Varying a minibinder against a Streptomyces maleylpyruvate isomerase domain protein

A site made mostly of loops, with prolines and aromatic rings scattered among acids and arginines, poses a double problem: a binder has to cover the nonpolar patches while finding partners for the charges beside them. Here that site belonged to a mycothiol-dependent maleylpyruvate isomerase metal-binding domain-containing protein from Streptomyces.

Target sequence: METAEFLTTLDREGRLLAAAAAEAGTDAKVPTCPEWQVADLLRHTGAVHRWAAALVADGHTAPRPLGDGPDLDGAGLVAWYRDSHRLLVDTLAGAPADLECWTFHPAPCPSPLAFWTRRQAHETAVHRYDAESARGGTASPIDAGFAADGIDELLRGFHARPRSRVRTERPRVLRVRAVDAGADAVWTVRLSTEPPVASRDAAGDAKAELIGPAERLYLALWNREAVPSVTGDRSLATLWRETSGI

Starting minibinder, 66 residues: MTLHERYFEALMELYKAGDYEGIEKAAREFMEKLKKRGDKIAIVFFSEEFFVEAYVKKGDVRVELH

A model of the two together, with the target as the first chain:
């Protein structure tokens, strides 16, 4: 996906998130994050938006602290989130293509600007699902191509970091396959005593395979939903689910 | 300096020193202060090797390195 497509997604997803949060009310519980109320979701997501915006706007080449969420509730907190999201979208839209700034995971990405736009689109989409879960009713769809990109970021970015927790005593291969996102929507995850290594291919035999629509796999890998289908060794899929939480 | 800024500086020094036990202790202390203000979750520190998430579960502070 191109950076402009991620920016369009980020803009839409933040508007949907805020609308669902306003409808649910800030005291509502978030079923997908059971320790949270909608207020916690808004404070967290808005703080992350402002953090990303500052990194991009100021070109910081080192990590920066996240700020506090505001001492607000109700409609005021929703308005603060809308402002945070608008700030981020405008900052990303206005940033120079050759921006240099800090990034934090090794997933392939063409530039720091592309990194933050992609990262924030996925951050917002997952939390939009959380907000709509608190609202109730039918969740907005997640595009198969966007969901497949999110699977790729999670497997090759977050889980590839040195301190990733997923380990197996013996080498094992877990495969992930999105059936509706094109022939290259397949990941081979090599598990060992080292951090997971994911490649975008179907090379070799897999001990277990997680398979289904990209949207369902995306939500499942973020621990929001059950895996749509598992073939092979279910204990490996259970190990992944129990140790891969972010 | 804000509370977030003070803890971030401390965590960066511990990170440079490779003191992961110190990181967990400092993150827990920080989240205990945030909990007193009603906060339920914080991303306390981000680095290229990991990030530190702190949260309240069943009344207790938990700290995870990811």
């Amino acid at each position: 996906m191109e950076t402009a497509e991620f920016l369009t997604t980020l803009d839409r997803e933040g508007r949907l998130l805020a609308a669902a949060a306003a409808e649910a009310g800030t005291d509502a519980k978030v079923p997908t994050c059971p320790e949270w109320q909608v207020a916690d979701l808004l404070r967290h997501t808005g703080a992350v938006h402002r953090w990303a915006a500052a990194l991009v706007a100021d070109g910081h080449t080192a990590p920066r602290p996240l700020g506090d969420g505001p001492d607000l509730d109700g409609a005021g907190l929703v308005a603060w989130y809308r402002d945070s999201h608008r700030l981020l979208v405008d900052t990303l839209a206005g940033a120079p293509a050759d921006l240099e700034c800090w990034t934090f995971h090794p997933a392939p990405c063409p530039s720091p600007l592309a990194f933050w736009t992609r990262r924030q689109a996925h951050e917002t989409a997952v939390h939009r699902y959380d907000a709509e879960s608190a609202r109730g009713g039918t969740a907005s769809p997640i595009d198969a191509g966007f969901a497949a990109d999110g699977i790729d970021e999670l497997l090759r970015g977050f889980h590839a970091r040195p301190r990733s927790r997923v380990r197996t005593e013996r080498p094992r291969v877990l495969r992930v396959r999105a059936v509706d996102a094109g022939a290259d929507a397949v990941w081979t995850v090599r598990l060992s005593t080292e951090p997971p290594v994911a490649s975008r291919d179907a090379a070799g035999d897999a001990k277990a395979e997680l398979i289904g629509p990209a949207e369902r796999l995306y939500l499942a890998l973020w621990n929001r939903e059950a895996v749509p289908s598992v073939t092979g060794d279910r204990s490996l899929a259970t190990l992944w689910r129990e140790t891969s939480g972010i | 300096m804000t509370l977030h800024e003070r803890y971030f500086e401390a965590l960066m020094e511990l990170y440079k020193a490779g003191d992961y036990e110190g990181i967990e202790k400092a993150a827990r202390e920080f989240m205990e202060k945030l909990k007193k203000r009603g906060d339920k979750i914080a991303i306390v520190f981000f680095s290229e090797e990991f990030f530190v998430e702190a949260y309240v579960k069943k009344g207790d502070v938990r700290v995870e390195l990811h």

All structures and effects on binding below are a prediction model's estimates, presumably reasonable but never measured. Each design was made from, and compared with, the best one so far, called the baseline. Changes were always in the binder.

The first design carried I41M+F46E in strand 1, where I41 had rested on target W36 and F46 on target W51, L66, W102 and F104. Predicted affinity decreased sharply, and the binder could not be placed reliably. A carboxylate among nonpolar side chains is a likely cause, though the methionine may have contributed.

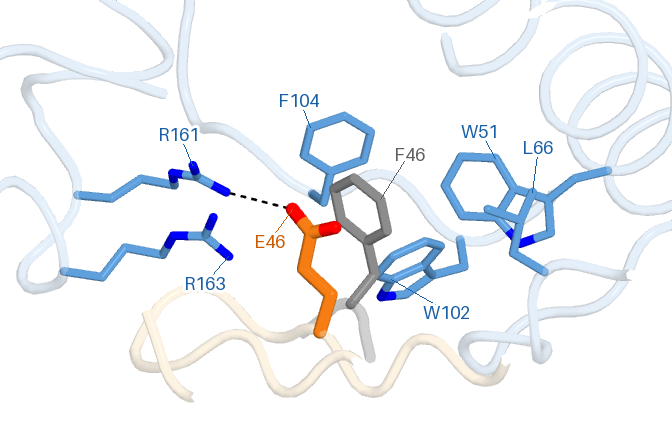
F46E, with the old side chain in gray, the new one in orange and target residues, including W51, L66, W102 and F104, in blue. Each close-up shows one of several predicted models, with close polar atoms joined by dashes; the text follows the consensus of the predictions, so the two can differ.

F8V+F50K replaced two rings. F8, in helix 1, had lain against target P63, R64 and P65, while F50, in strand 2, had contacted target R163 and made a backbone hydrogen bond to target R161. The predicted loss was large, with no dependable pose. Valine may have covered too little surface, and lysine may have been repelled by the arginines.

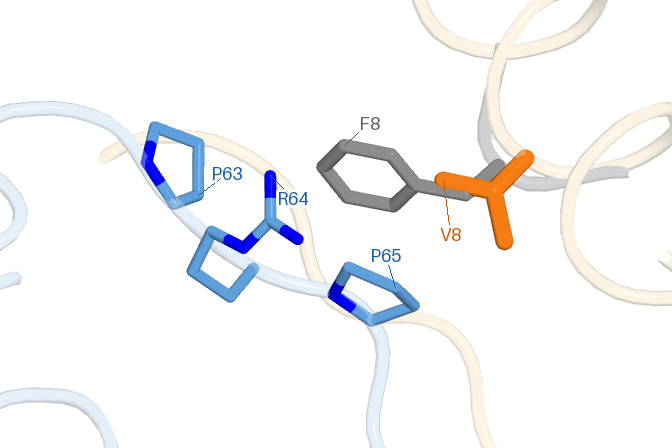
F8V beside target P63, R64 and P65.

F8V+E49Y paired the same helix change with one at loop residue E49, which had only grazed target R161, P162 and R163. This too was predicted to be very damaging, and the complex became uncertain. Suspicion fell on the shared F8V, although neither design isolated it.

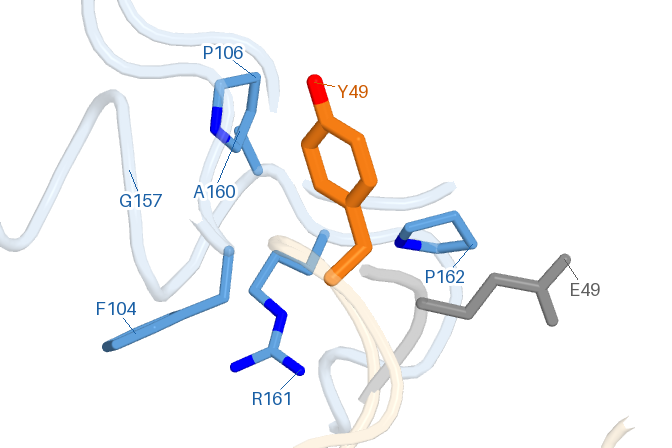
E49Y laid onto the baseline pose, near target F104, R161 and P162.

E49L changed that lightly engaged glutamate alone. Predicted affinity decreased, even though the leucine settled against target P162. Losing a negative charge near the target's arginines may have cost more than the new packing returned.

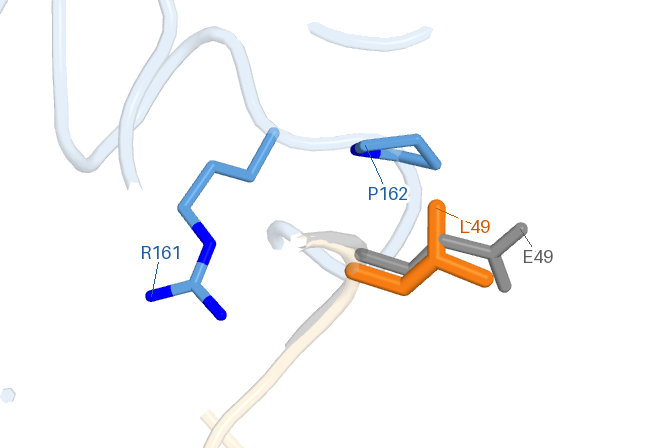
E49L beside target R161 and P162.

In F51Q+H66W, F51 of strand 2 had contacted target F158 and I246, and H66 of strand 3 had touched target I246 and hydrogen-bonded to the backbone of target G245. The pair was predicted to be tolerated, without displacing the baseline. Q51 made little contact, but W66 lay against target R165, G245 and I246, and binder E49 gained packing and a backbone hydrogen bond with target R163. Gains and losses plausibly cancelled.

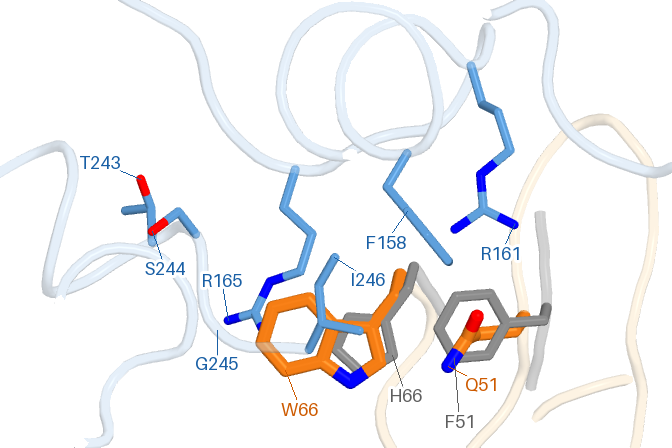
F51Q+H66W among target F158, R161, R165, G245 and I246.

H4L+M12R altered helix 1, where H4 had contacted target G67 and D68, hydrogen-bonding to the latter, and M12 had touched target P63. A large predicted loss followed, leaving no trustworthy pose. Leucine cannot make that hydrogen bond, and arginine may suit a proline surface poorly, so either could have been responsible.

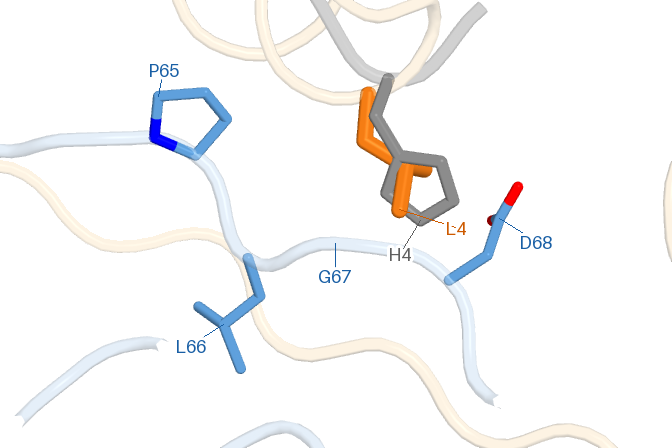
H4L laid onto the baseline pose, beside target P65, L66, G67 and D68.

F8E put an acid in place of the ring covering target P63, R64 and P65. Predicted affinity fell steeply, and no clear binding mode emerged. Any attraction to target R64 apparently could not replace the nonpolar contact.

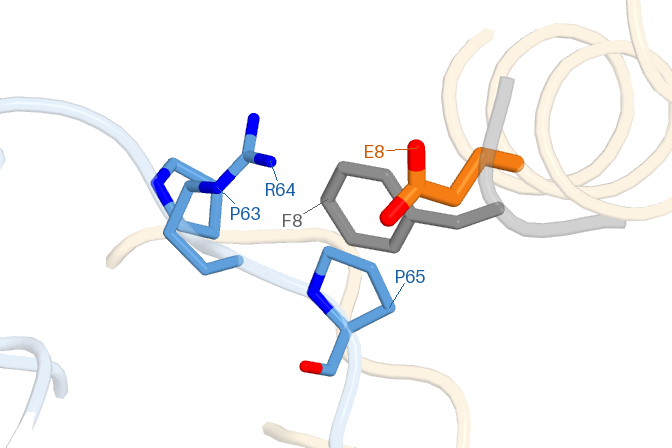
F8E beside target P63, R64 and P65.

E48F+L65Y introduced rings at two peripheral positions: loop residue E48 had brushed target W102, T103, F104, R161 and P162, and L65 in strand 3 had brushed target R163 and R165. The combination was predicted to be severely damaging. There was no reliable pose, and the faint original contacts do not explain why.

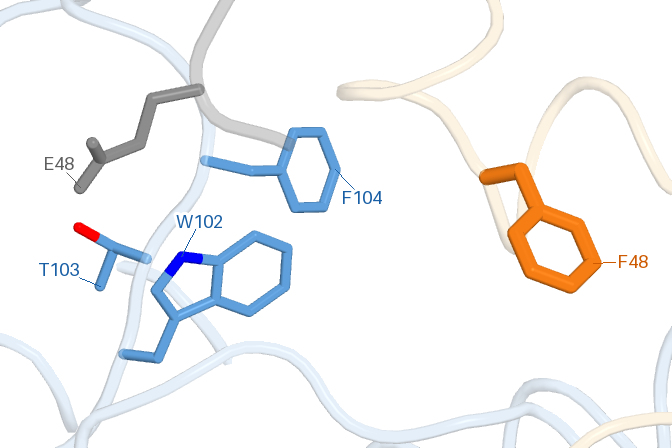
E48F laid onto the baseline pose, near target W102, T103 and F104.

F8M offered target P63, R64 and P65 a flexible nonpolar chain instead of the ring. The result was a large predicted loss and an unresolved interface, suggesting that nonpolar character alone was insufficient here.

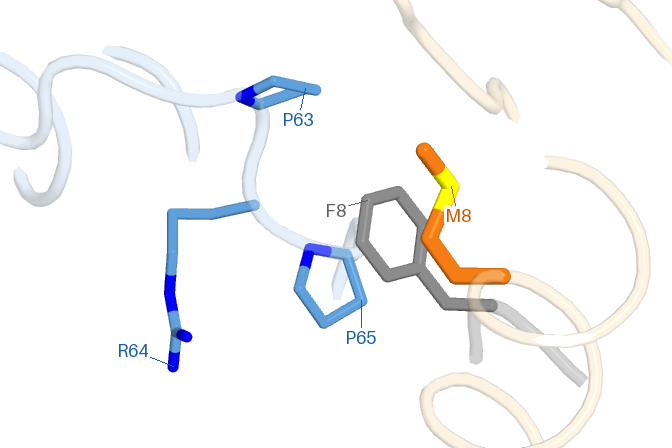
F8M beside target P63, R64 and P65.

F50Y added a hydroxyl to the ring lying on target R163. Predicted affinity stayed about level, and the baseline was retained. Tyrosine kept that contact but lost the backbone hydrogen bond to target R161, while binder H4 and I41 gained contacts with target L66 and H44, respectively. Either ring seemed able to serve against the arginine.

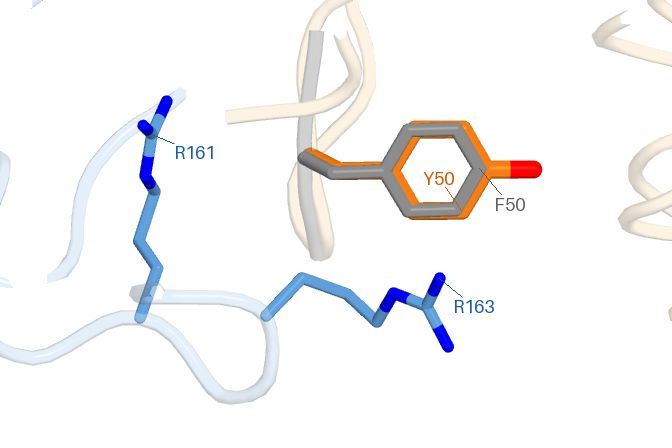
F50Y beside target R161 and R163.

F8L exchanged the ring on target P63, R64 and P65 for a branched aliphatic chain. Predicted affinity again decreased greatly, with no credible placement. Aromatic faces stack well on proline rings, which could explain why neither leucine nor the other replacements stood in for phenylalanine.

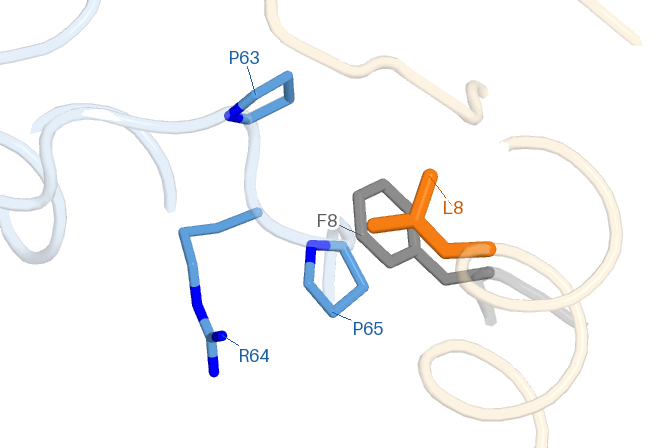
F8L laid onto the baseline pose, beside target P63, R64 and P65.

I41S+E48K shrank the residue resting on target W36 and reversed a charge at the edge of target W102, T103 and F104. This brought a predicted gain, and the design became the baseline. S41 scarcely reached target W36, whereas K48 lay against target F104. That packing may have helped, but the two changes were not tested separately.

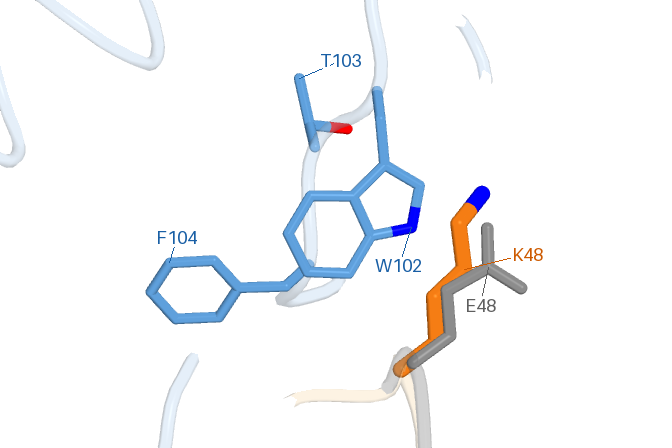
E48K beside target W102, T103 and F104.

L65D+H66M changed the end of strand 3. In the new baseline, L65 had skimmed target R165, while H66 had hydrogen-bonded with target R161 and G245 and touched target I246. The predicted loss was large, and the pose uncertain. Methionine lacks histidine's polar ring, and aspartate may have destabilized the strand; since tryptophan had been tolerated at position 66 in another pair, histidine itself was probably not essential.

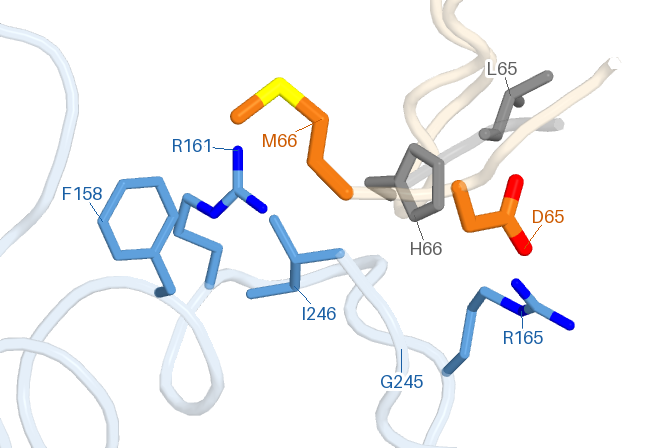
L65D+H66M laid onto the baseline pose, near target R161, R165, G245 and I246.

I43L moved a methyl branch in a strand 1 residue that had contacted target L66. It was predicted to be highly damaging, and no convincing complex formed. Isoleucine's shape, or its greater preference for strands, may have mattered.

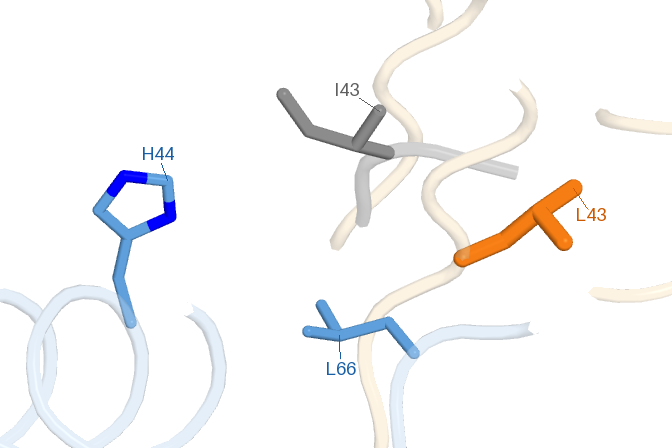
I43L beside target H44 and L66.

K40G removed a loop side chain that had formed a salt bridge with target D40 and a hydrogen bond with target Q37. Predicted affinity dropped far below the baseline, without a dependable pose. Glycine can make neither side-chain interaction and may also have loosened the loop.

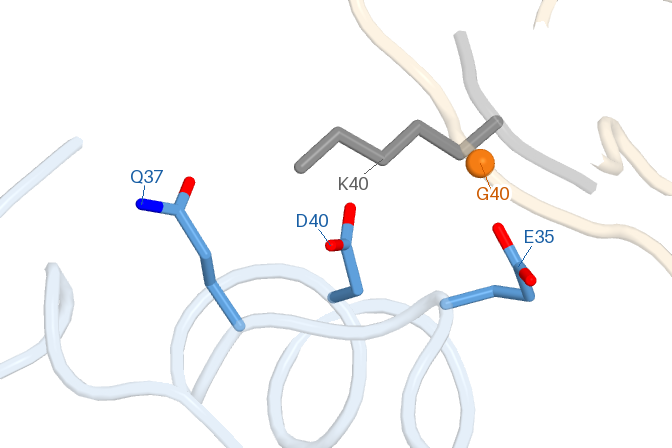
K40G near target E35, Q37 and D40.

D39R reversed the charge of the neighbouring loop residue, which had sat close to another acid, target D68. A large predicted gain made this the baseline. R39 formed salt bridges with target D68 and D71 and hydrogen bonds to the backbone of target D68, G69 and P70, and binder R37 also paired with target D71. Turning repulsion into attraction probably outweighed the cost of lying against the like-charged target R43.

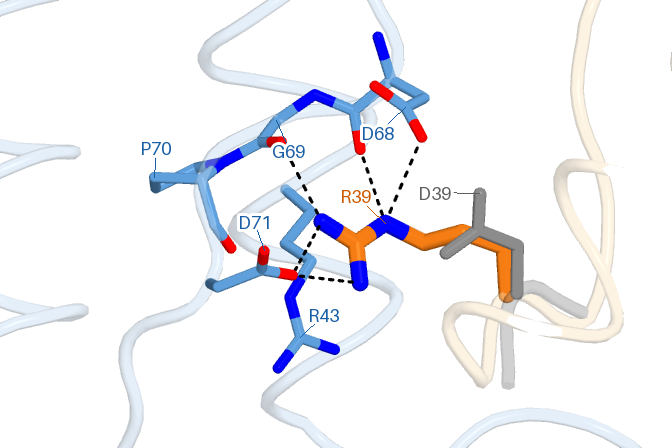
D39R among target R43, D68, G69, P70 and D71.

F46L+K48E replaced the ring then contacting target W51, W102 and F104, and restored glutamate where lysine by now only skirted target F104 and its neighbours. The pair was predicted to be advantageous and was kept. L46 merely grazed target P63, but binder F45 gained contact with target W51. E48 lay on target W102 and made a backbone-to-backbone hydrogen bond with target H105, and binder K40 reached target E35 and W36. Binder H4 and S41 lost hydrogen bonds to target D68 and W36, and binder Y20 left target R163. The benefit seemed to come from this rearrangement and cannot be assigned to either change alone.

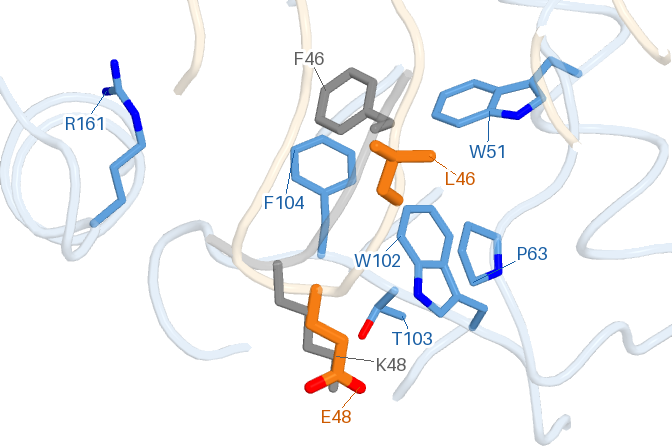
F46L+K48E among target W51, P63, W102, T103 and F104.

That design was the best overall. It differed from the start by D39R+I41S+F46L, with far higher predicted affinity and a confidently modelled interface.

Final sequence: MTLHERYFEALMELYKAGDYEGIEKAAREFMEKLKKRGRKSAIVFLSEEFFVEAYVKKGDVRVELH

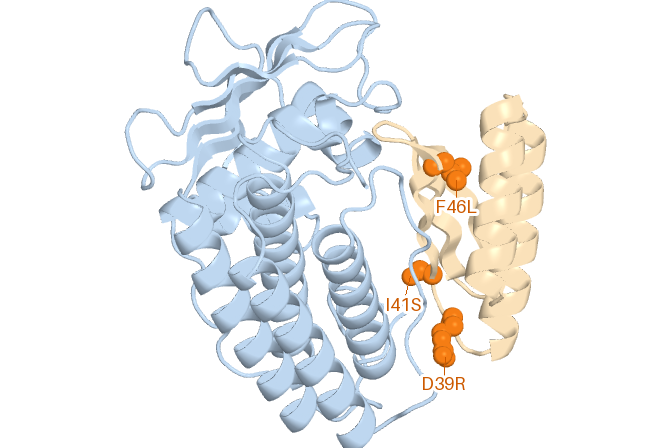
The final complex, with the target in pale blue, the binder in pale orange and the side chains of D39R+I41S+F46L as orange spheres.

The predictions favored positive charges facing the target's acids: arginine at binder position 39 for target D68 and D71, and lysine at 40 for target D40. They also favored phenylalanine at binder position 8 over target P63 to P65, and isoleucine at 43. In the final model, binder F45 covered target W51, W102 and F104, binder E64 paired with target R165, and binder H66 hydrogen-bonded to target R161. Binder position 50 accepted either phenylalanine or tyrosine against target R163, while serine at 41 and leucine at 46 were favored only as parts of pairs. The things to avoid in the binder were a nonaromatic residue at 8, an acid at 39 and probably at 46, glycine at 40, and leucine at 43 or 49.